Substitutions in a minibinder against a bifunctional nuclease family protein

The binder covers an exposed strand of the target, the helix beside it and parts of the neighbouring loops, a surface where hydrophobic side chains lie among charged ones. The target is a bifunctional nuclease family protein from Planctomycetota, possibly a single domain of it. All structures and binding effects described here are computed, and none is measured.

Target sequence: MLAEIPVELSKVEIRERSPQQLILLQEIGGERKIPIAIGILEAFEIERKLLGSAAPRPMTHDLMGSILDALDVRLEQIVITDLRDHTFFAALHLRLPDGGTQVIDARPSDAIALAVQKKAPMFALEHVLDKVNQAE

Starting binder, 70 residues: SVEFEFVRDGNDEDDKIAKEYFHKILMAKNREEAKKYLKEAMKYFPDEKDLLKIFKQKANYFYGIPLDFQ

Backbone model:
């Protein structure tokens, strides 16, 4: 199995001339970085979560978190699992109330927003870090 | 400790003010205060179409302020 390498959100770039914004994940205890393209609405949500601001309107990720809370399901971690055709893949690792686990495919932007909201640790599989940092 | 950066064709002072309004619109107390900040930003950046589009999208997303707000 591939090693899970801890990463943290280090930067959000708002690009006024692009439909896609950039987030930067950085290896904890190392130098490797993962730049991930996200939408402007996801960038607004990530800013809000980082500033600890309550939304004036209900937001989708707030609802997702409330559903998990109501079901007594914990977000244990998120993992950036793959990079294929310039597309990053992520997974949510959920702990169920019976002690079981569920791994759910997610877009990285959604996984990261939920991880910031829930203060869950973030990881990347090492082969993802290798691909990004060895790109031709 | 997350760094926020605007990638734009401005000078350093304008970039600082743009970032300030980006955060202020989110941190507004209510819809009317968000409108006020949006109007201030539109006055300060009257010709910055791409920047103002971002501010309008944010005001719409959080407060329902129309995208064609004047």
């Amino acid at each position: 199995m591939l090693a899970e390498i801890p990463v943290e959100l280090s930067k959000v770039e708002i690009r006024e001339r692009s439909p896609q914004q950039l987030i930067l994940l950085q290896e904890i205890g190392g130098e490797r970085k993962i730049p991930i393209a996200i939408g402007i609405l996801e960038a607004f949500e990530i800013e809000r979560k980082l500033l600890g601001s309550a939304a004036p309107r209900p937001m989708t990720h707030d609802l997702m978190g409330s559903i998990l809370d109501a079901l007594d399901v914990r977000l244990e971690q998120i993992v950036i699992t793959d990079l294929r055709d310039h597309t990053f893949f992520a997974a949510l690792h959920l702990r169920l109330p019976d002690g079981g686990t569920q791994v759910i495919d997610a877009r990285p932007s959604d996984a990261i927003a939920l991880a910031v909201q829930k203060k869950a640790p973030m990881f990347a599989l090492e082969h993802v870090l290798d691909k990004v940092n060895q790109a031709e | 400790s997350v760094e926020f950066e605007f990638v734009r064709d401005g000078n350093d002072e304008d970039d600082k003010i743009a970032k300030e309004y980006f955060h202020k619109i989110l941190m507004a107390k209510n819809r009317e205060e968000a409108k006020k900040y949006l109007k201030e930003a539109m006055k300060y950046f009257p010709d910055e179409k791409d920047l103002l589009k971002i501010f309008k999208q944010k005001a719409n997303y959080f407060y329902g302020i129309p995208l064609d707000f004047q």

The binder's first strand pairs with the target through backbone hydrogen bonds, running along target Ser10 to Glu16. Its first and third helices cover the target helix from Ile40 to Leu51. Each mutant is compared with the parent sequence, meaning the best design so far, which at first is the starting binder.

Changing Tyr61 to Lys, in the binder's third helix, leaves the ranking about the same. Lysine keeps the contacts with target Leu41, Phe44 and Met59 and the backbone hydrogen bond to Arg57, but loses the hydrogen bond to Glu45. Its long carbon chain seems an adequate replacement for the ring.

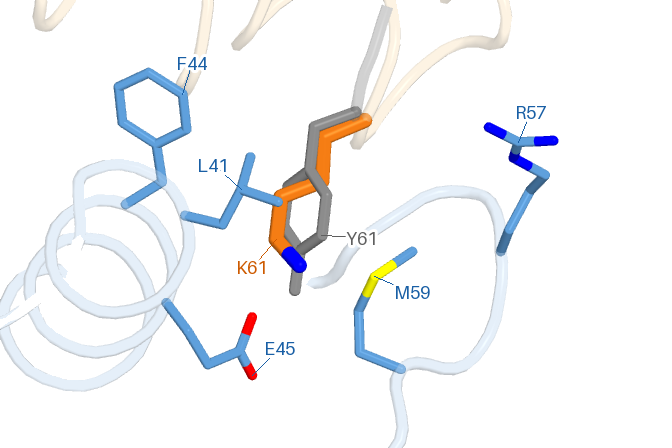
Tyr61 to Lys, with the old side chain in gray, the new one in orange, and target Leu41, Phe44, Glu45, Arg57 and Met59 in blue. In every panel, a dashed line is a polar contact in that particular model; the text counts only contacts that most of the models share.

Ile54 to Tyr, in the same helix, is predicted to impair binding. Isoleucine sits against target Ile14, Glu16 and Phe44. Tyrosine trades Phe44 for Ile40 and forms hydrogen bonds to target Gln21 and the backbone of Arg15 and Ser18, while binder Phe22 loses contact with target Ile14 and Glu47. The larger ring may disturb the surrounding fit more than its hydrogen bonds can repay.

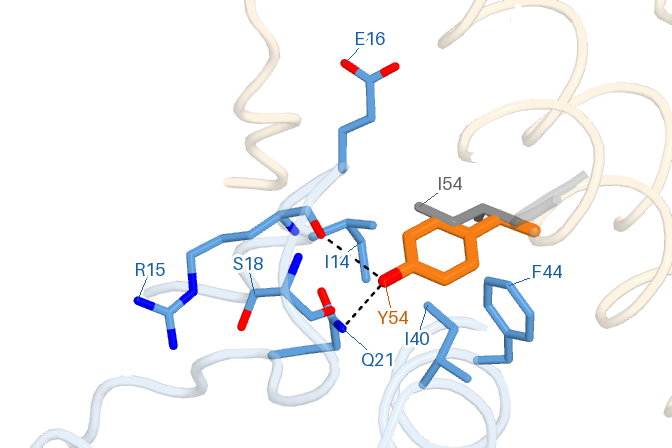
Ile54 to Tyr, with target Ile14, Arg15, Glu16, Ser18, Gln21, Ile40 and Phe44.

A mutant combining Glu3 to Asp, in the binder's strand, with Tyr61 to Arg ranks level with the parent sequence. Aspartate no longer reaches target Lys11 but preserves the backbone pairing. Arginine retains only the contacts with target Leu41 and Met59, again suggesting that the other interactions of Tyr61 are dispensable.

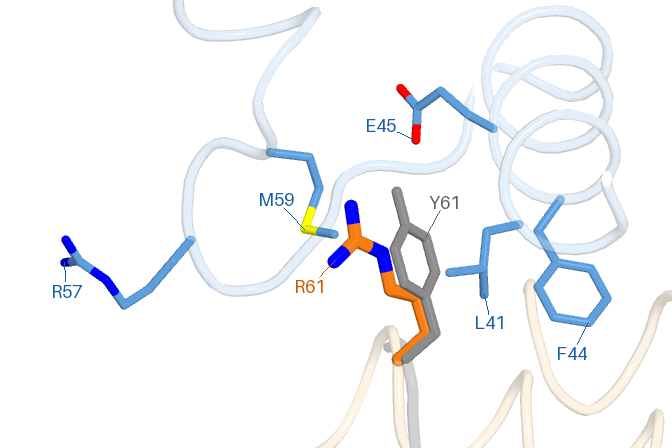
Tyr61 to Arg, with target Leu41, Phe44, Glu45, Arg57 and Met59.

Leu26 to Gln, in the binder's first helix, has little effect on predicted binding. Both side chains lie against target Glu47 and Arg48, charged neighbours that can plausibly accommodate a polar residue of similar size. A new backbone hydrogen bond to target Ser53 brings no evident benefit.

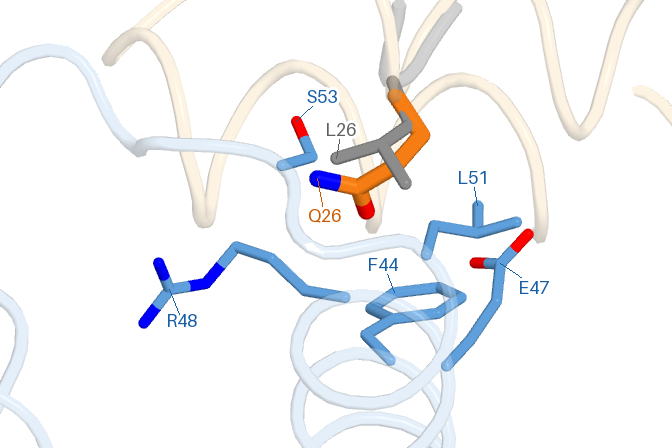
Leu26 to Gln, shown with target Glu47, Arg48, Leu51 and Ser53.

With Tyr63 to Glu in the third helix, the design is expected to be a much weaker binder. Tyrosine rests on target Pro56, whereas glutamate finds no lasting partner, and the adjacent binder Phe62 loses target Phe44 and Arg48. An aromatic face suits a proline ring, and replacing it with a charge appears to loosen this end of the interface.

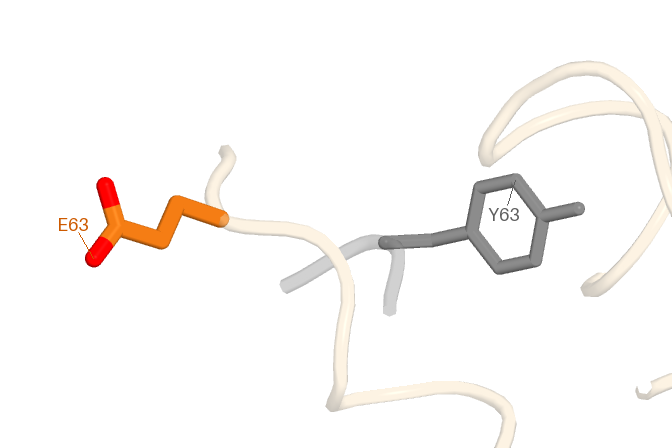
Tyr63 to Glu, with the old binder overlaid on the new pose and no target residue near enough to draw.

The substitution Arg8 to Tyr, in the loop after the binder's strand, ranks worse. Tyrosine still touches target Glu16 but cannot replace arginine's salt bridge to it. The missing positive charge is a likely cause, especially as binder Glu48 and Asp50 also lie near that acidic residue.

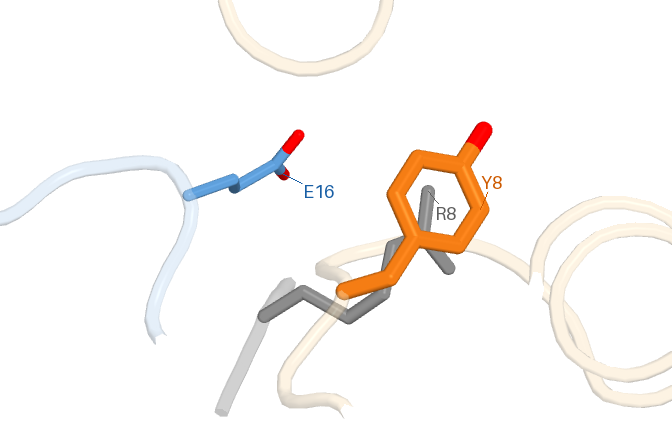
Arg8 to Tyr beside target Glu16.

Pairing Val2 to Leu, near the binder's amino terminus, with Arg8 to Asn is predicted to impair binding. Leucine keeps valine's contacts with target Leu9, Lys11 and Leu50 and adds Ser10. Asparagine hardly reaches target Glu16. The lost salt bridge would fit the previous result, although the two substitutions are not separated here.

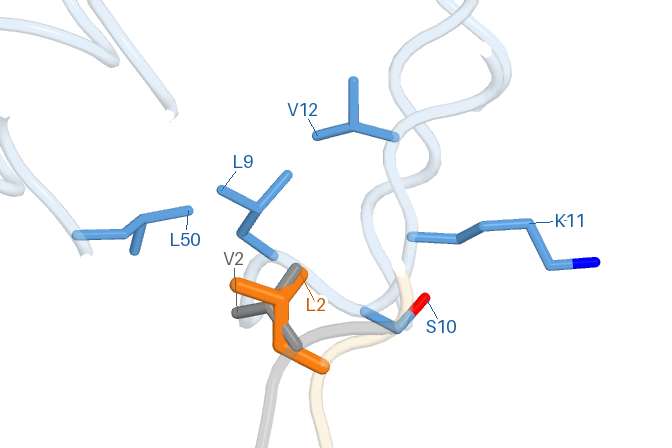
Val2 to Leu, with target Leu9, Ser10, Lys11, Val12 and Leu50.

Phe6 to Asp in the binder's strand, together with Asn60 to Asp in its third helix, ranks far worse. Position 6 stops covering target Ile14, binder Val7 loses its side-chain contacts with target Glu13 and Arg15, and binder Asp9 loses its salt bridge to target Arg17. The new Asp60 gains a backbone hydrogen bond to target Arg57. The losses along the strand point to position 6, but either substitution could contribute.

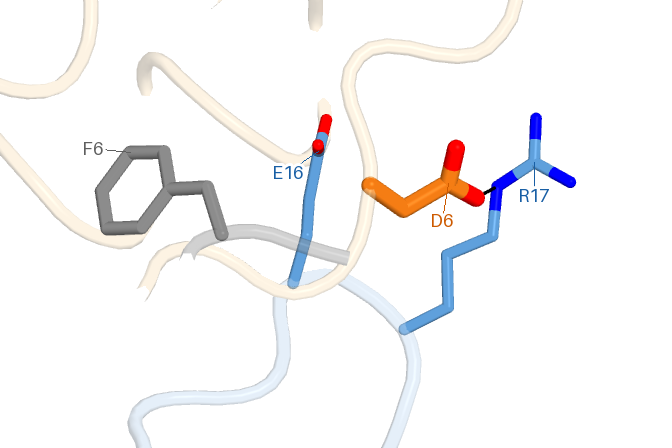
Phe6 to Asp, with target Glu16 and Arg17 and the old binder overlaid on the new pose.

Asp50 to Asn, in the binder's third helix, is predicted to bind about as well as the parent sequence. Both residues touch target Glu16. Removing a negative charge beside a glutamate might ease repulsion, but no net gain appears.

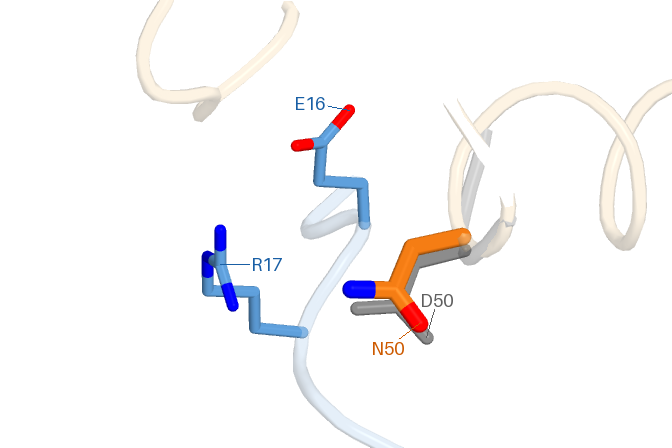
Asp50 to Asn near target Glu16 and Arg17.

Phe62 to Tyr, further along that helix, is predicted to improve binding. The ring stays against target Phe44, Arg48 and Met59 and exchanges Pro56 for Ala55. It now also forms hydrogen bonds with target Glu45 and the backbone of Phe44 and Glu45, while binder Tyr61 lets go of both residues. The added hydroxyl seems to supply polar anchoring without sacrificing the aromatic fit. This mutant becomes the parent sequence.

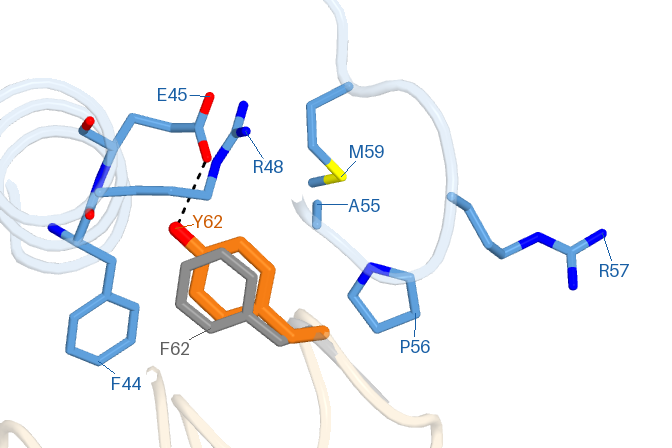
Phe62 to Tyr, among target Phe44, Glu45, Arg48, Ala55, Pro56 and Met59.

Val7 to Ile in the strand plus Leu26 to Ala is expected to give a weaker binder. Isoleucine reproduces valine's backbone pairing and its contacts with target Glu13 and Arg15. Alanine loses target Arg48 and only grazes Glu47, and binder Phe22 parts from target Phe44 and Glu47. Since glutamine is tolerated at position 26, lost bulk is a plausible cause, though alanine is not tested alone.

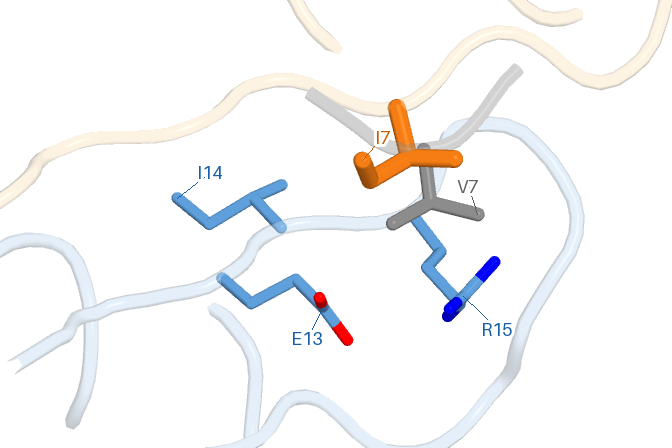
Val7 to Ile, alongside target Glu13, Ile14 and Arg15.

Changing Phe4 to Ile, in the binder's strand, is predicted to impair binding severely. Phenylalanine spans the target's strand at Val12 and its helix at Glu47 and Leu50. Isoleucine keeps the helix contacts and adds target Leu51, but loses Val12. The broad ring probably fills the space between strand and helix better than a short, branched side chain.

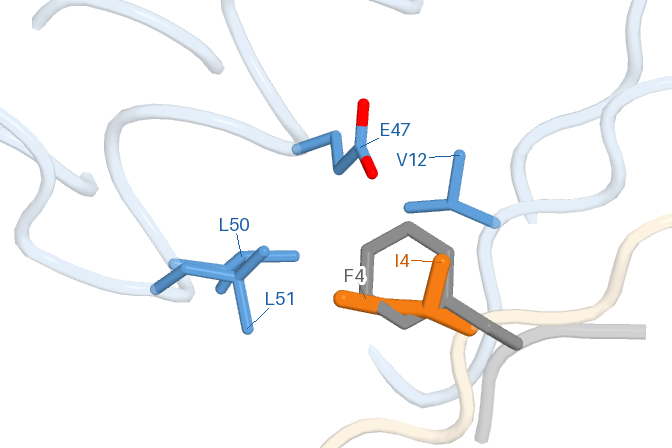
Phe4 to Ile, with target Val12, Glu47, Leu50 and Leu51.

The mutant with Phe22 to Ile, in the binder's first helix, and Asp50 to Asn ranks far worse. Phenylalanine contacts target Ile14, Phe44 and Glu47, while isoleucine merely brushes Glu47. Asn50 lacks the salt bridge to target Arg17 that aspartate makes in this parent sequence. Because Asp50 to Asn is neutral in the starting binder, the missing ring is the likelier cause.

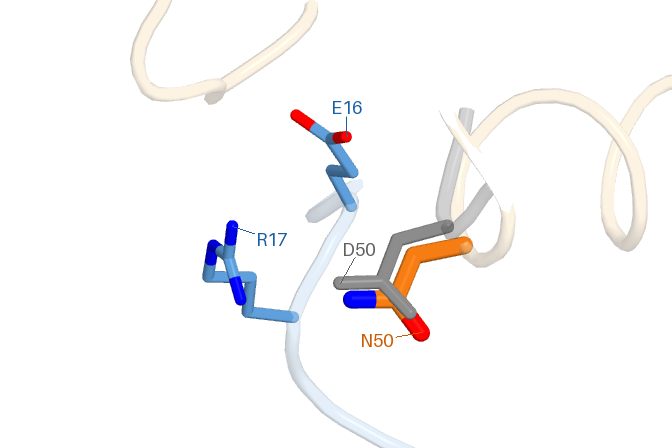
Asp50 to Asn in the double mutant, with target Glu16 and Arg17.

Introducing Arg8 to His and Leu26 to His together is expected to make a much weaker binder. His8 replaces the salt bridge to target Glu16 with a hydrogen bond. His26 keeps leucine's contacts and adds hydrogen bonds to target Glu47 and Ser53. Histidine is mostly uncharged, so the lost charge at position 8 may matter again, but the contacts do not explain the size of the drop.

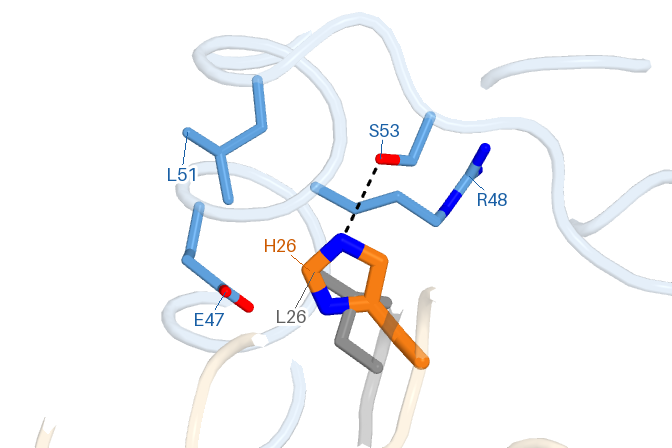
Leu26 to His, with target Glu47, Arg48, Leu51 and Ser53.

Asp9 to Glu, in the loop after the binder's strand, ranks about the same. In this parent sequence aspartate scarcely reaches target Arg17, and the longer glutamate forms a salt bridge with it. Such a pairing between loops may be worth little in water, and the substitution is not kept.

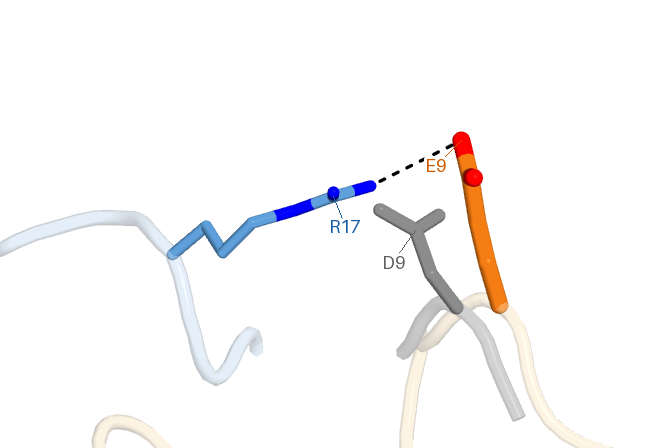
Asp9 to Glu beside target Arg17.

Arg8 to Met combined with Tyr62 to Phe is predicted to impair binding greatly. Methionine touches target Glu16 without a salt bridge. Phenylalanine gives up the hydrogen bonds to target Phe44 and Glu45, although binder Tyr61 regains its own to Glu45. Undoing the earlier gain probably explains part of the loss, and removing the charge at position 8 may add to it.

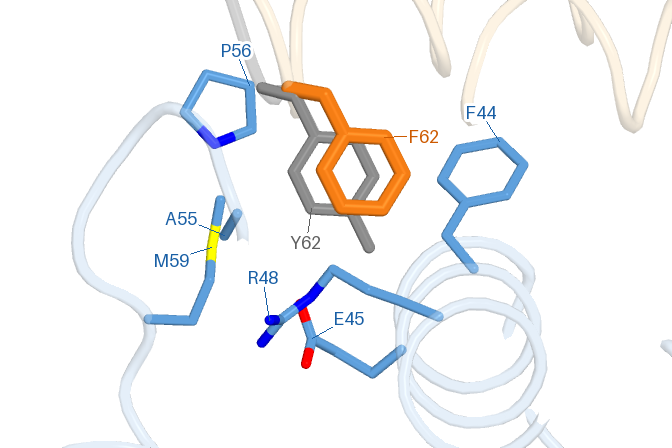
Tyr62 to Phe, among target Phe44, Glu45, Arg48, Ala55, Pro56 and Met59.

A mutant carrying Asp9 to Glu and, in the third helix, Lys58 to Leu is expected to be a stronger binder. Glu9 makes only glancing contact with target Arg17 here. Leucine loses lysine's salt bridge to target Glu47 but stays against Phe44, and binder Phe4 and Ile54 gain contact with target Ile14. As Asp9 to Glu alone changes little, Leu58 probably supplies the gain, perhaps because a nonpolar side chain better suits the environment of target Phe44. Both substitutions enter the parent sequence.

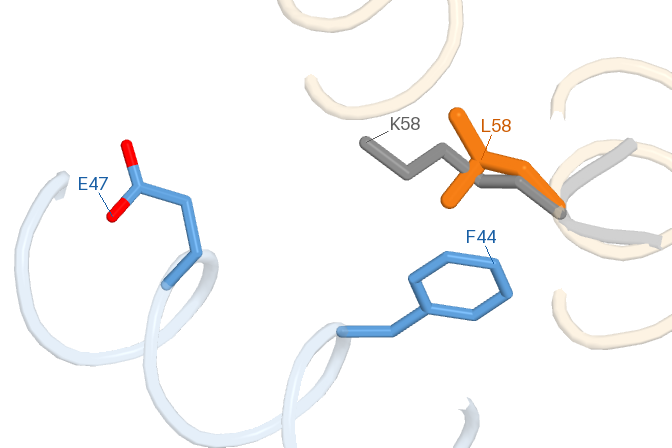
Lys58 to Leu, with target Phe44 and Glu47.

Phe4 to Tyr with Tyr63 to Phe ranks worse. Binder Phe63 still rests on target Pro56. Binder Tyr4 keeps target Ile14 and Glu47 but, like isoleucine at this position, loses Val12. A hydroxyl may fit poorly in that largely hydrophobic spot, though an effect from position 63 cannot be excluded.

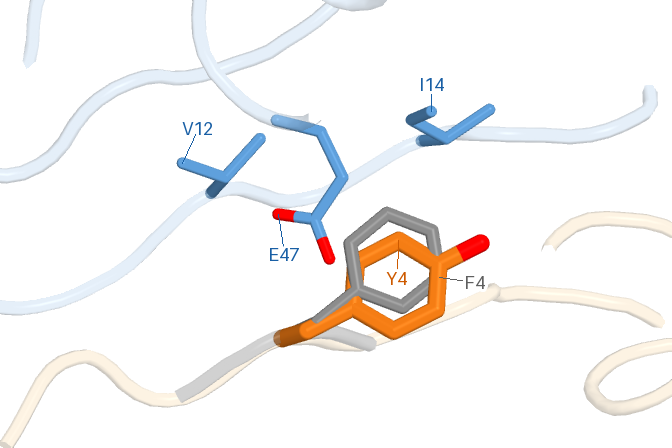
Phe4 to Tyr, with target Val12, Ile14 and Glu47.

The best design overall carries Asp9 to Glu, Lys58 to Leu and Phe62 to Tyr. It ranks far better than the starting binder, and its interface is predicted with confidence.

Final sequence: SVEFEFVREGNDEDDKIAKEYFHKILMAKNREEAKKYLKEAMKYFPDEKDLLKIFKQLANYYYGIPLDFQ

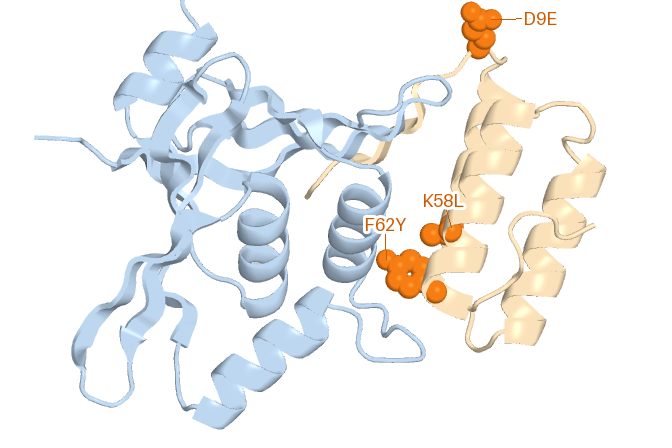
The final complex, with the target in pale blue, the binder in pale orange and the side chains of binder Glu9, Leu58 and Tyr62 as orange spheres.

Against this target, the predictions favor a binder that pairs a strand with target Ser10 to Glu16 and covers the nearby hydrophobic residues with aromatic rings. The clearest cases are binder Phe4 against target Val12 and binder Tyr63 against target Pro56. Double mutants suggest similar roles for binder Phe6 and Phe22 around target Ile14. Around target Phe44, the preferred binder residues are isoleucine at 54, leucine at 58 and tyrosine at 62, whose hydroxyl can reach target Glu45. Binder Arg8 is best kept opposite target Glu16, since every mutant that replaces it ranks worse.

Binder positions 3, 9 and 50 tolerate the conservative changes tried, 61 accepts long basic side chains, and 26 accepts glutamine. The predictions disfavor replacing the rings at 4, 6, 22 and 63 with smaller or acidic residues, or putting a bulky tyrosine at 54. Extra hydrogen bonds and salt bridges do not reliably improve predicted binding, and are best added where the hydrophobic fit stays intact.